# Side-chain changes in a minibinder for a NadR/Ttd14 AAA domain

The target was an archaeal NadR/Ttd14 AAA domain-containing protein.

Target sequence: MKIALIGPHGTGKTTIAHELIVKLKKDGKNVEYLGEIARQCPFPINKNITKNAQEWIIFFQHIKELELKDKTDIIICDRSILDGYTYYYYLFGKNQLLENFIKEKIKDYDLLIKVPIREGYLKDDGVRDISKRFQEDIEIKFQELLKELNIPYQDYENLDRIIEIIK

Starting minibinder: MEESAYSDGQILLAIAAKKGLIKNKKDGMKIAEEFAKETYPNITDKELKEFLKFQEPYIDFLLKELENQ

In silico complex, binder last:
Amino acid sequence: MKIALIGPHGTGKTTIAHELIVKLKKDGKNVEYLGEIARQCPFPINKNITKNAQEWIIFFQHIKELELKDKTDIIICDRSILDGYTYYYYLFGKNQLLENFIKEKIKDYDLLIKVPIREGYLKDDGVRDISKRFQEDIEIKFQELLKELNIPYQDYENLDRIIEIIK
Amino acid sequence: MEESAYSDGQILLAIAAKKGLIKNKKDGMKIAEEFAKETYPNITDKELKEFLKFQEPYIDFLLKELENQ
């Protein structure tokens, strides 16, 4: 079973993932965590680093998911391949080849749990404004892609709801 | 702090550079620190240090690009 927590950065996905893993392990499940792999990105720092990194993250995450597929009862992914494509689309616009890959392989997840952003209003210096705007723009792009690609997902409510869905 | 923060930080710095907010290394490092603290309020000192170390070469690159304009 493969479950992914999806949504913008700074929404608490990692905490939810670890709490979910604890609950599933107490239920006797063999569970593996899969986090993002950005620090393993091998590319040199140049003007293309962000584009190459997003592309690499998408495919390497899929590879890591395949490597775990038959080795554990449950994989808990802290981000999905849709997250990688959402950031790519936000930065660079649509890539039809990547989008076709996402549409086909997103079906490999048994459950997508969408974690919402915390609503908030910050008027301070330009740094806090751009950080919050970035998070909000990613959320907007997530909602657009989930709708346009007709991707089934569940809004995050609580851990007990997730356990109920997967039983 | 999410492992994805390292990639997200580079994206934020690219946005900030396009807006002219990174004029020197101190500005870039401060922006990265403020992003991390705002986005991940429970970040530890160890995590913040590792995050900033990861961003520093990219900040150096963005500043070098400004010199060549």
């Amino acid at each position: 079973m493969k479950i992914a927590l999806i949504g913008p950065h700074g929404t608490g996905k990692t905490t939810i993932a670890h709490e979910l893993i604890v609950k599933l392990k107490k239920d006797g499940k063999n569970v593996e965590y899969l986090g993002e792999i950005a620090r393993q990105c091998p590319f040199p720092i140049n003007k293309n680093i962000t584009k190459n990194a997003q592309e690499w993250i998408i495919f390497f995450q899929h590879i890591k998911e395949l490597e775990l597929k038959d080795k554990t009862d449950i994989i808990i992914c802290d981000r999905s391949i849709l997250d990688g494509y959402t950031y790519y689309y936000y930065l660079f616009g649509k890539n039809q080849l990547l989008e076709n890959f996402i549409k086909e392989k997103i079906k490999d997840y048994d459950l997508l749990i969408k974690v919402p952003i915390r609503e908030g209003y910050l008027k301070d210096d330009g740094v806090r404004d751009i950080s919050k705007r970035f998070q909000e723009d990613i959320e907007i792009k997530f909602q657009e892609l989930l709708k346009e690609l007709n991707i089934p997902y569940q809004d995050y409510e609580n851990l007990d709801r997730i356990i109920e869905i997967i039983k | 702090m999410e492992e994805s923060a390292y990639s997200d930080g580079q994206i934020l710095l690219a946005i900030a550079a396009k807006k002219g907010l990174i004029k020197n290394k101190k500005d870039g490092m401060k922006i990265a620190e403020e992003f991390a603290k705002e986005t991940y309020p429970n970040i530890t000192d160890k995590e913040l240090k590792e995050f900033l170390k990861f961003q520093e070469p990219y900040i150096d690159f963005l500043l070098k690009e400004l010199e060549n304009q």

All structures here were computed rather than measured, so every effect on binding should be read as a prediction.

## The N-terminal loop and neighbouring helices

The first variant, S4T/I31S/E38Q/E50L, was predicted to bind more weakly than the starting design, which remained the baseline. In the binder's N-terminal loop, Ser4 had hydrogen-bonded to the target's Glu36 and Arg79, whereas Thr4 only rested against them. In helix 3, replacing Glu50 with leucine removed a salt bridge to target Arg39. These polar losses may have outweighed the new contacts made by the binder's Gln38.

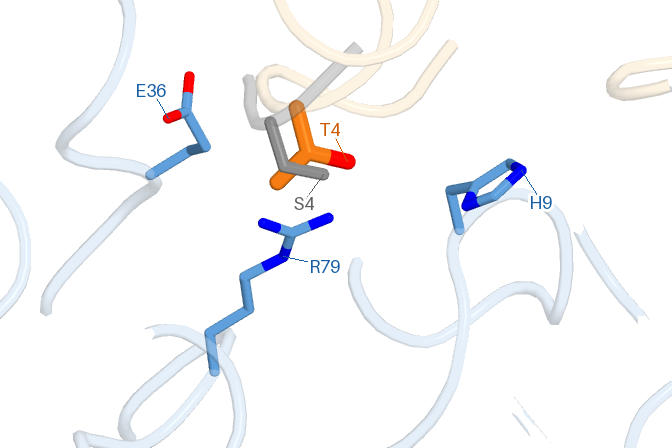
S4T beside target His9, Glu36 and Arg79, with the old side chain gray, the new one orange and target residues blue. These views use one predicted model apiece and draw its polar contacts as dashes; the text follows the consensus of the predictions, so the two can differ.

With L12V/F35M/F54E, the modelled interaction became far weaker. The binder's Leu12 had lain against target Ile130 and Phe134, its Phe35 against His9 and Phe134, and its Phe54 against Arg39. Shrinking the leucine and removing both rings plausibly cost too much packing, but the variant could not be placed reliably enough to tell.

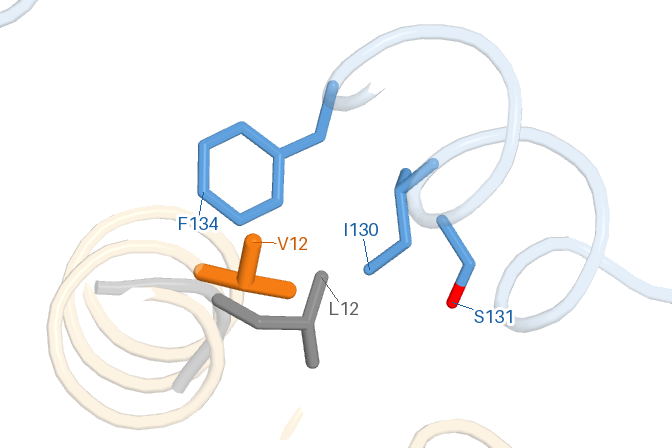
L12V laid onto the baseline's pose, near target Ile130, Ser131 and Phe134.

S7P/A16E/E38P was also predicted to bind far more weakly. Ser7 in helix 1 gave up its hydrogen bond to target Gln54, and the proline touched Ala38 and Ile57 instead. The binder's Glu16 gained a salt bridge to target Arg133. However, proline cannot donate a backbone hydrogen bond, and placing one in each of two helices may have strained the fold.

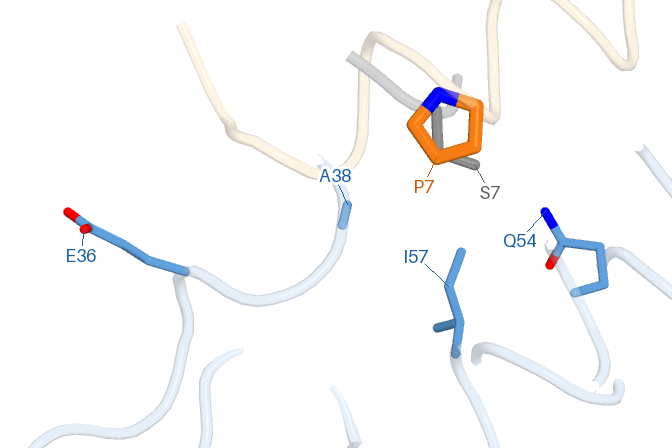
S7P with target Glu36, Ala38, Gln54 and Ile57.

E3D/I31V/E38D/F61Y left predicted binding about the same. The binder's shorter Asp3 stayed against target Glu36 but lost the salt bridge to Arg39, while its Asp38, in helix 2, formed one with target Arg128. The two changes may have offset each other. Binder Val31 preserved the contact with target Val127, and Tyr61 kept only Asn46 of the target residues that Phe61 had touched.

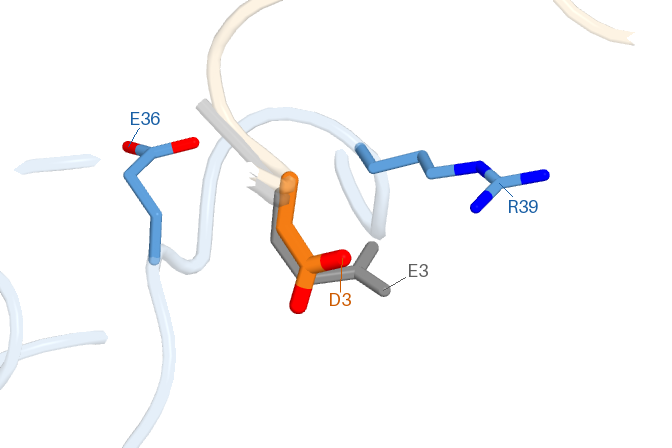
E3D beside target Glu36 and Arg39.

E3D/I31V/E38D, the same set without the tyrosine, again made no appreciable difference to the modelled interaction. The salt bridge to target Arg39 was once more traded for one to Arg128. Comparing the two variants suggested that phenylalanine and tyrosine were nearly interchangeable at binder position 61. Neither variant was carried forward.

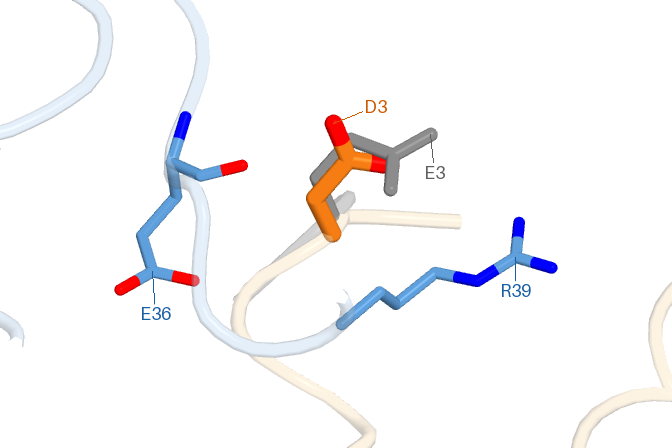
E3D in the three-substitution variant, with target Glu36 and Arg39.

## The face meeting target His9 and Phe134

Predicted binding was far weaker for L12E/E38D/Y40Q, which had no dependable bound structure. Glutamate put a charge where the binder's Leu12 had met hydrophobic target Ile130 and Phe134, and glutamine removed the loop ring, Tyr40, that had rested on target Gly10. Because E38D had already been tolerated, these two substitutions were the likelier causes.

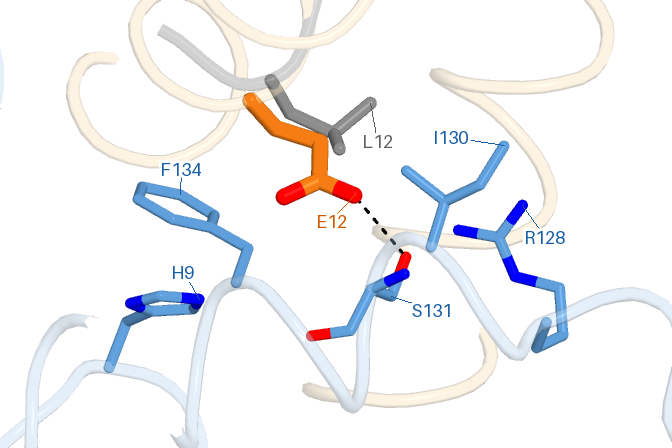
L12E among target His9, Arg128, Ile130, Ser131 and Phe134.

D8S/F35V/F61R made the modelled interaction much weaker. Ser8 in helix 1 touched target His9 and Phe134 but lacked the salt bridge that Asp8 had made to Arg79. The binder's Val35 no longer reached His9 or Phe134, and its Arg61 let go of the target loop from Ile45 to Lys47. Loss of aromatic packing could have mattered as much as loss of the charge pair.

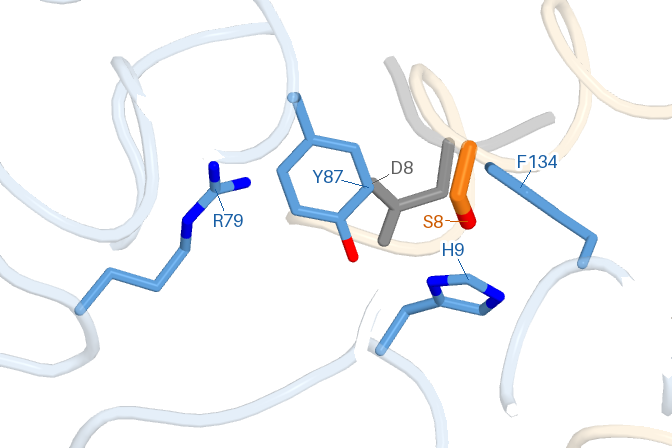
D8S with target His9, Arg79, Tyr87 and Phe134.

A16P/Y40V/F54L was predicted to bind far more weakly, and its position on the target was uncertain. The binder's Ala16 had only grazed target Ile130, but a proline there could have distorted helix 1. The other substitutions removed the rings that had covered target Gly10 and Arg39.

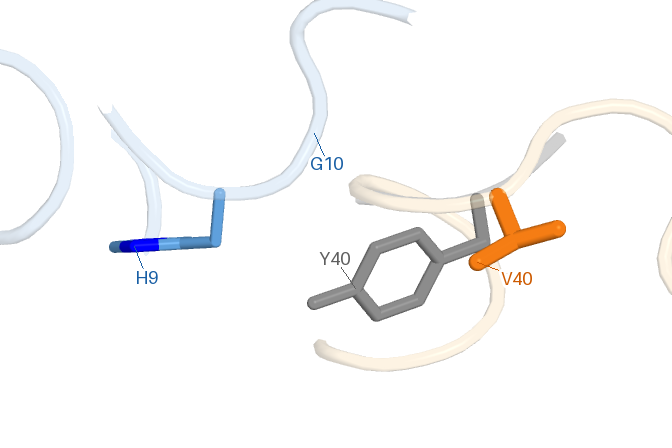
Y40V laid onto the baseline's pose, beside target His9 and Gly10.

For Y6W/L12N/T39S, the modelled interaction was essentially unchanged, and the baseline was retained. The binder's Trp6 still lay against target Arg39, though without the tyrosine's hydrogen bond, and its Ser39 only brushed His9 and Gly10. Binder Asn12 lost target Ile130 but kept Phe134 and hydrogen-bonded to Ser131. A neutral polar side chain therefore seemed acceptable here, perhaps because it found a partner.

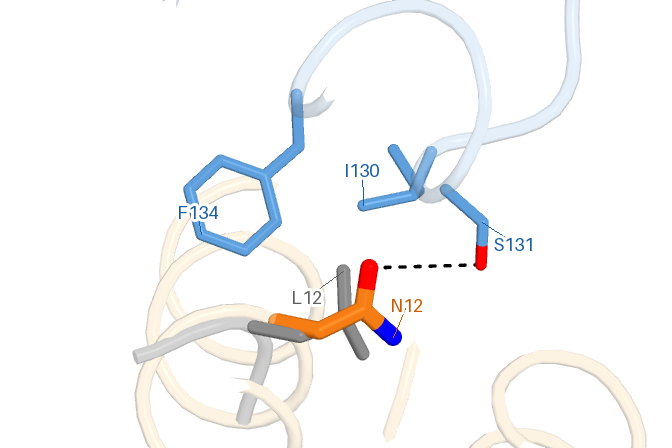
L12N near target Ile130, Ser131 and Phe134.

E2Q/D8Q/Y40P weakened the modelled interaction. Replacing the binder's Glu2 and Asp8 with neutral glutamines removed salt bridges to target Lys13 and Arg79. Gln2 touched target Thr14 instead, and Gln8 lay against His9 and Tyr87. Binder Pro40 also lost the contact with target Gly10, so no single loss could be blamed.

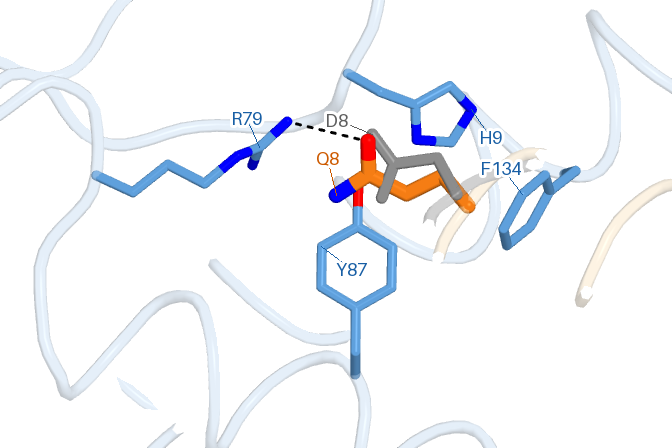
D8Q with target His9, Arg79, Tyr87 and Phe134.

## The entrance to helix 1

E3D/S7Q/A14S was predicted to bind more tightly and became the new baseline. The binder's Gln7 kept the serine's hydrogen bond to target Gln54, added one to the backbone of Asn48, and packed against Ala38 and Ile49. Binder Asp3 again lost the salt bridge to target Arg39, and Ser14, like the alanine before it, made no lasting contact. The longer reach of glutamine was the likeliest explanation, although it was not tested alone.

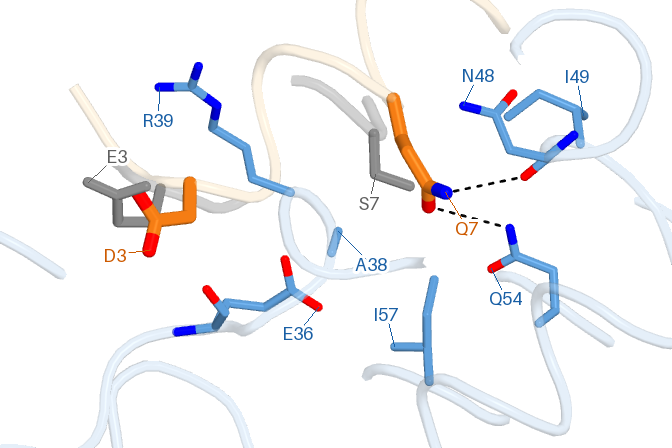
E3D and S7Q with target Glu36, Ala38, Arg39, Asn48, Ile49, Gln54 and Ile57.

Against this baseline, Q7S/I31T/E56D was predicted to bind far more weakly. Returning binder position 7 to serine erased the glutamine's hydrogen bonds and left only a glancing contact with target Ala38. The binder's Thr31 still touched target Val127, and its position 56 stayed clear of the interface. This supported a role for Gln7, though the more polar Thr31 may have contributed.

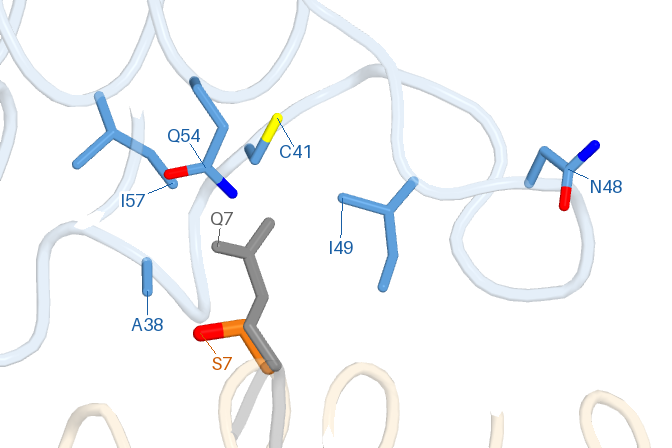
Q7S near target Ala38, Cys41, Asn48, Ile49, Gln54 and Ile57.

The modelled interaction got weaker with E2Q/Y6F/L12M/E34L. The binder's Glu2 had touched target His9, hydrogen-bonded to the Gly10 backbone and paired with Lys13, and Gln2 did none of this. Binder Phe6 and Leu34 kept their predecessors' partners, while Met12 extended its packing to target Val127 and Ser131. Loss of the carboxylate, well suited to backbone amides and a lysine, was the most evident cost.

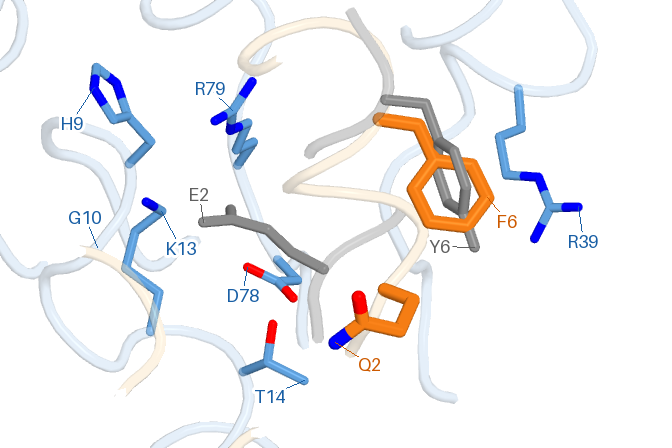
E2Q and Y6F with target His9, Gly10, Lys13, Thr14, Arg39, Asp78 and Arg79.

E2N/Y6Q/D8W was likewise predicted to bind more weakly. The binder's Asn2 abandoned the site at target Lys13, and its Gln6 lost hold of Arg39. Binder Trp8 gave up the salt bridge but spread across target His9, Arg79, Tyr87 and Phe134, hydrogen-bonding to Tyr87. A ring could apparently fit at position 8, although any benefit was not enough to rescue the variant.

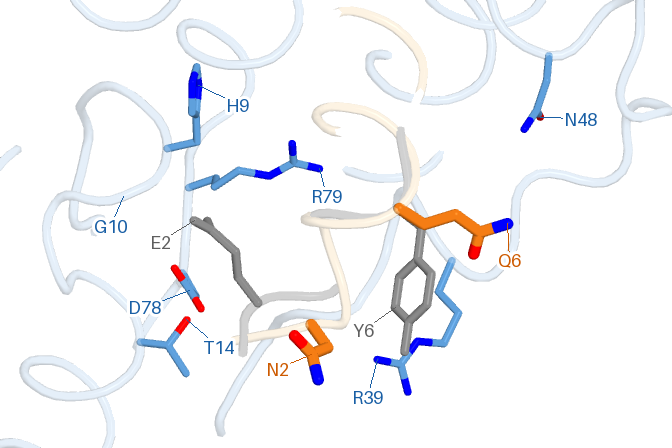
E2N and Y6Q with target His9, Gly10, Thr14, Arg39, Asn48, Asp78 and Arg79.

## Helix 1 along target Tyr87, Ile130 and Ser131

S4T/Q10R/L12Y gave a far weaker modelled interaction. The binder's Gln10 had hydrogen-bonded to target Asn48 and touched Ile49, whereas Arg10 met only Ile45. Binder Thr4 kept its hydrogen bond to target Arg79, and Tyr12 lay against Ile130, Ser131 and Phe134. Elsewhere, Gln7 lost its bond to target Gln54 and helix 2 lost contact with Val127, suggesting that the bulkier side chains disturbed the fit.

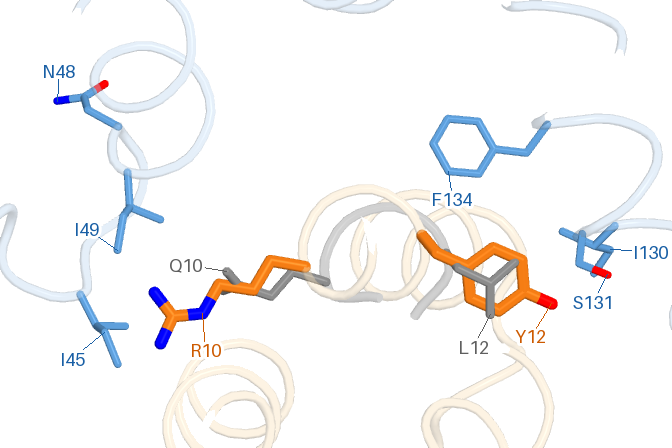
L12Y and Q10R with target Ile45, Asn48, Ile49, Ile130, Ser131 and Phe134.

D8S/A16K/F61I was predicted to bind much more weakly. The binder's Ser8 touched target His9, Tyr87 and Phe134 without pairing with Arg79, and its Ile61 met Phe43 and Ile49 in place of Asn46. Binder Lys16 hardly engaged the target. The whole binder shifted, taking its Leu12 and Lys19 off target Ile130, so the cost was probably spread across the interface.

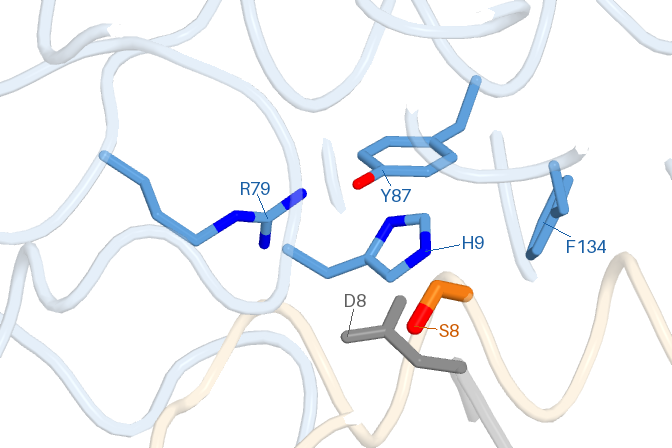
D8S beside target His9, Arg79, Tyr87 and Phe134.

With Y6P/L12F/E38D, the modelled interaction got stronger, and this variant became the baseline. The binder's Phe12 covered target Val127 and Ser131 as well as the leucine's partners, Ile130 and Phe134. Binder Pro6 kept the contact with target Arg39 and sat at the start of helix 1, where proline is usually tolerated. Binder Asp38 hydrogen-bonded to target Ser131, replacing the salt bridge that Glu38 had made to Arg128 in the previous baseline. The phenyl ring plausibly suited this largely hydrophobic patch, but its effect was not isolated.

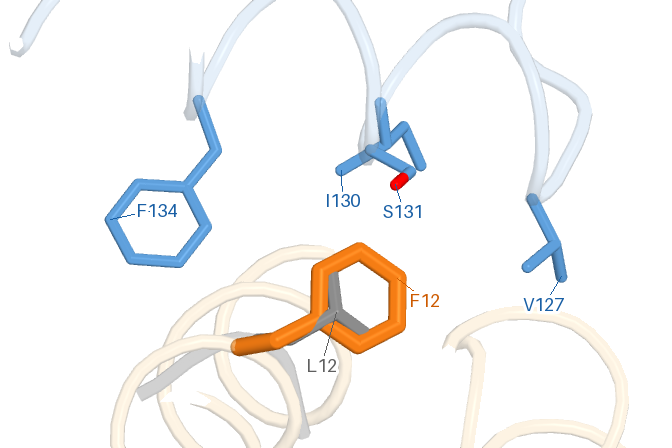
L12F with target Val127, Ile130, Ser131 and Phe134.

D3E/Q7S/F12V/D38E was predicted to bind far more weakly than that baseline. The binder's Val12 reached only target Phe134, and its Ser7 lost the glutamine's hydrogen bond to the Ala38 backbone. Binder Glu3 and Glu38 lost hydrogen bonds to target Tyr33 and Ser131, respectively. With every substituted site giving something up, the decline was probably cumulative.

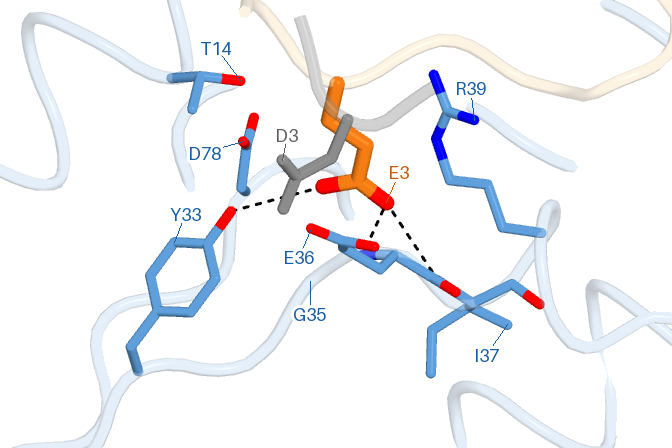
D3E with target Thr14, Tyr33, Gly35, Glu36, Ile37, Arg39 and Asp78.

S4G/D8H/I15L/F61Y was predicted to bind more tightly and was carried forward. The binder's His8 lay against target His9 and Tyr87, so the Asp8 salt bridge to Arg79 proved dispensable in this setting. Binder Leu15 exchanged target Tyr90 for Ile130 while keeping Phe134, and Tyr61 stayed on Asn46. Binder Gly4 lost the serine's hydrogen bond to target Arg79, but neighbouring Asp3 gained bonds to the target backbone at Ile37 and Ala38. Glycine's flexibility may have let the loop settle there, though no substitution could be credited alone.

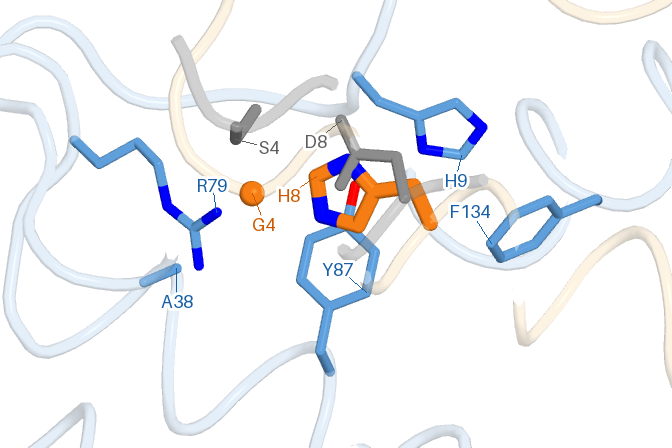
D8H and S4G with target His9, Ala38, Arg79, Tyr87 and Phe134.

## What this target wants from a binder

That last variant was the best overall. It carried E3D/S4G/Y6P/S7Q/D8H/L12F/A14S/I15L/E38D/F61Y, had a confidently modelled interface, and was predicted to bind far more tightly than the starting design.

Final minibinder: MEDGAPQHGQIFLSLAAKKGLIKNKKDGMKIAEEFAKDTYPNITDKELKEFLKFQEPYIDYLLKELENQ

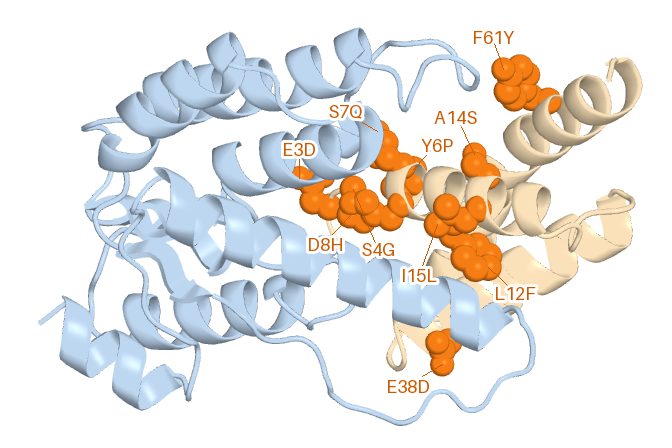
The final complex, with the target pale blue, the binder pale orange and side chains that differ from the start as orange spheres.

The predictions favored an acidic N-terminal loop, with binder Glu2 paired to target Lys13 and Asp3 hydrogen-bonded to the target backbone from Ile37 to Arg39, followed by a flexible Gly4. In helix 1, they favored the long, neutral Gln7 against target Ala38 and Ile49, and His8 against His9 and Tyr87. The hydrophobic centre came from binder Ile11, Phe12 and Leu15 around target Phe134, with Phe12 and Leu15 also covering Ile130. At the edges, the preferred designs kept a nonpolar residue at binder position 31 against target Val127, an acid at 38 near Arg128, and aromatic rings at 35, 40, 54 and 61.

The predictions disfavored variants that neutralized binder Glu2, returned Gln7 to serine, put valine or glutamate at position 12, removed those rings, or placed proline further into a helix than position 6. Because substitutions came in groups, these were tendencies rather than separate effects. Bulk alone did not ensure a stronger modelled interaction, since methionine and tyrosine at position 12 both appeared in weaker variants. The favored designs combined close packing with well-placed hydrogen bonds, even at the price of a salt bridge.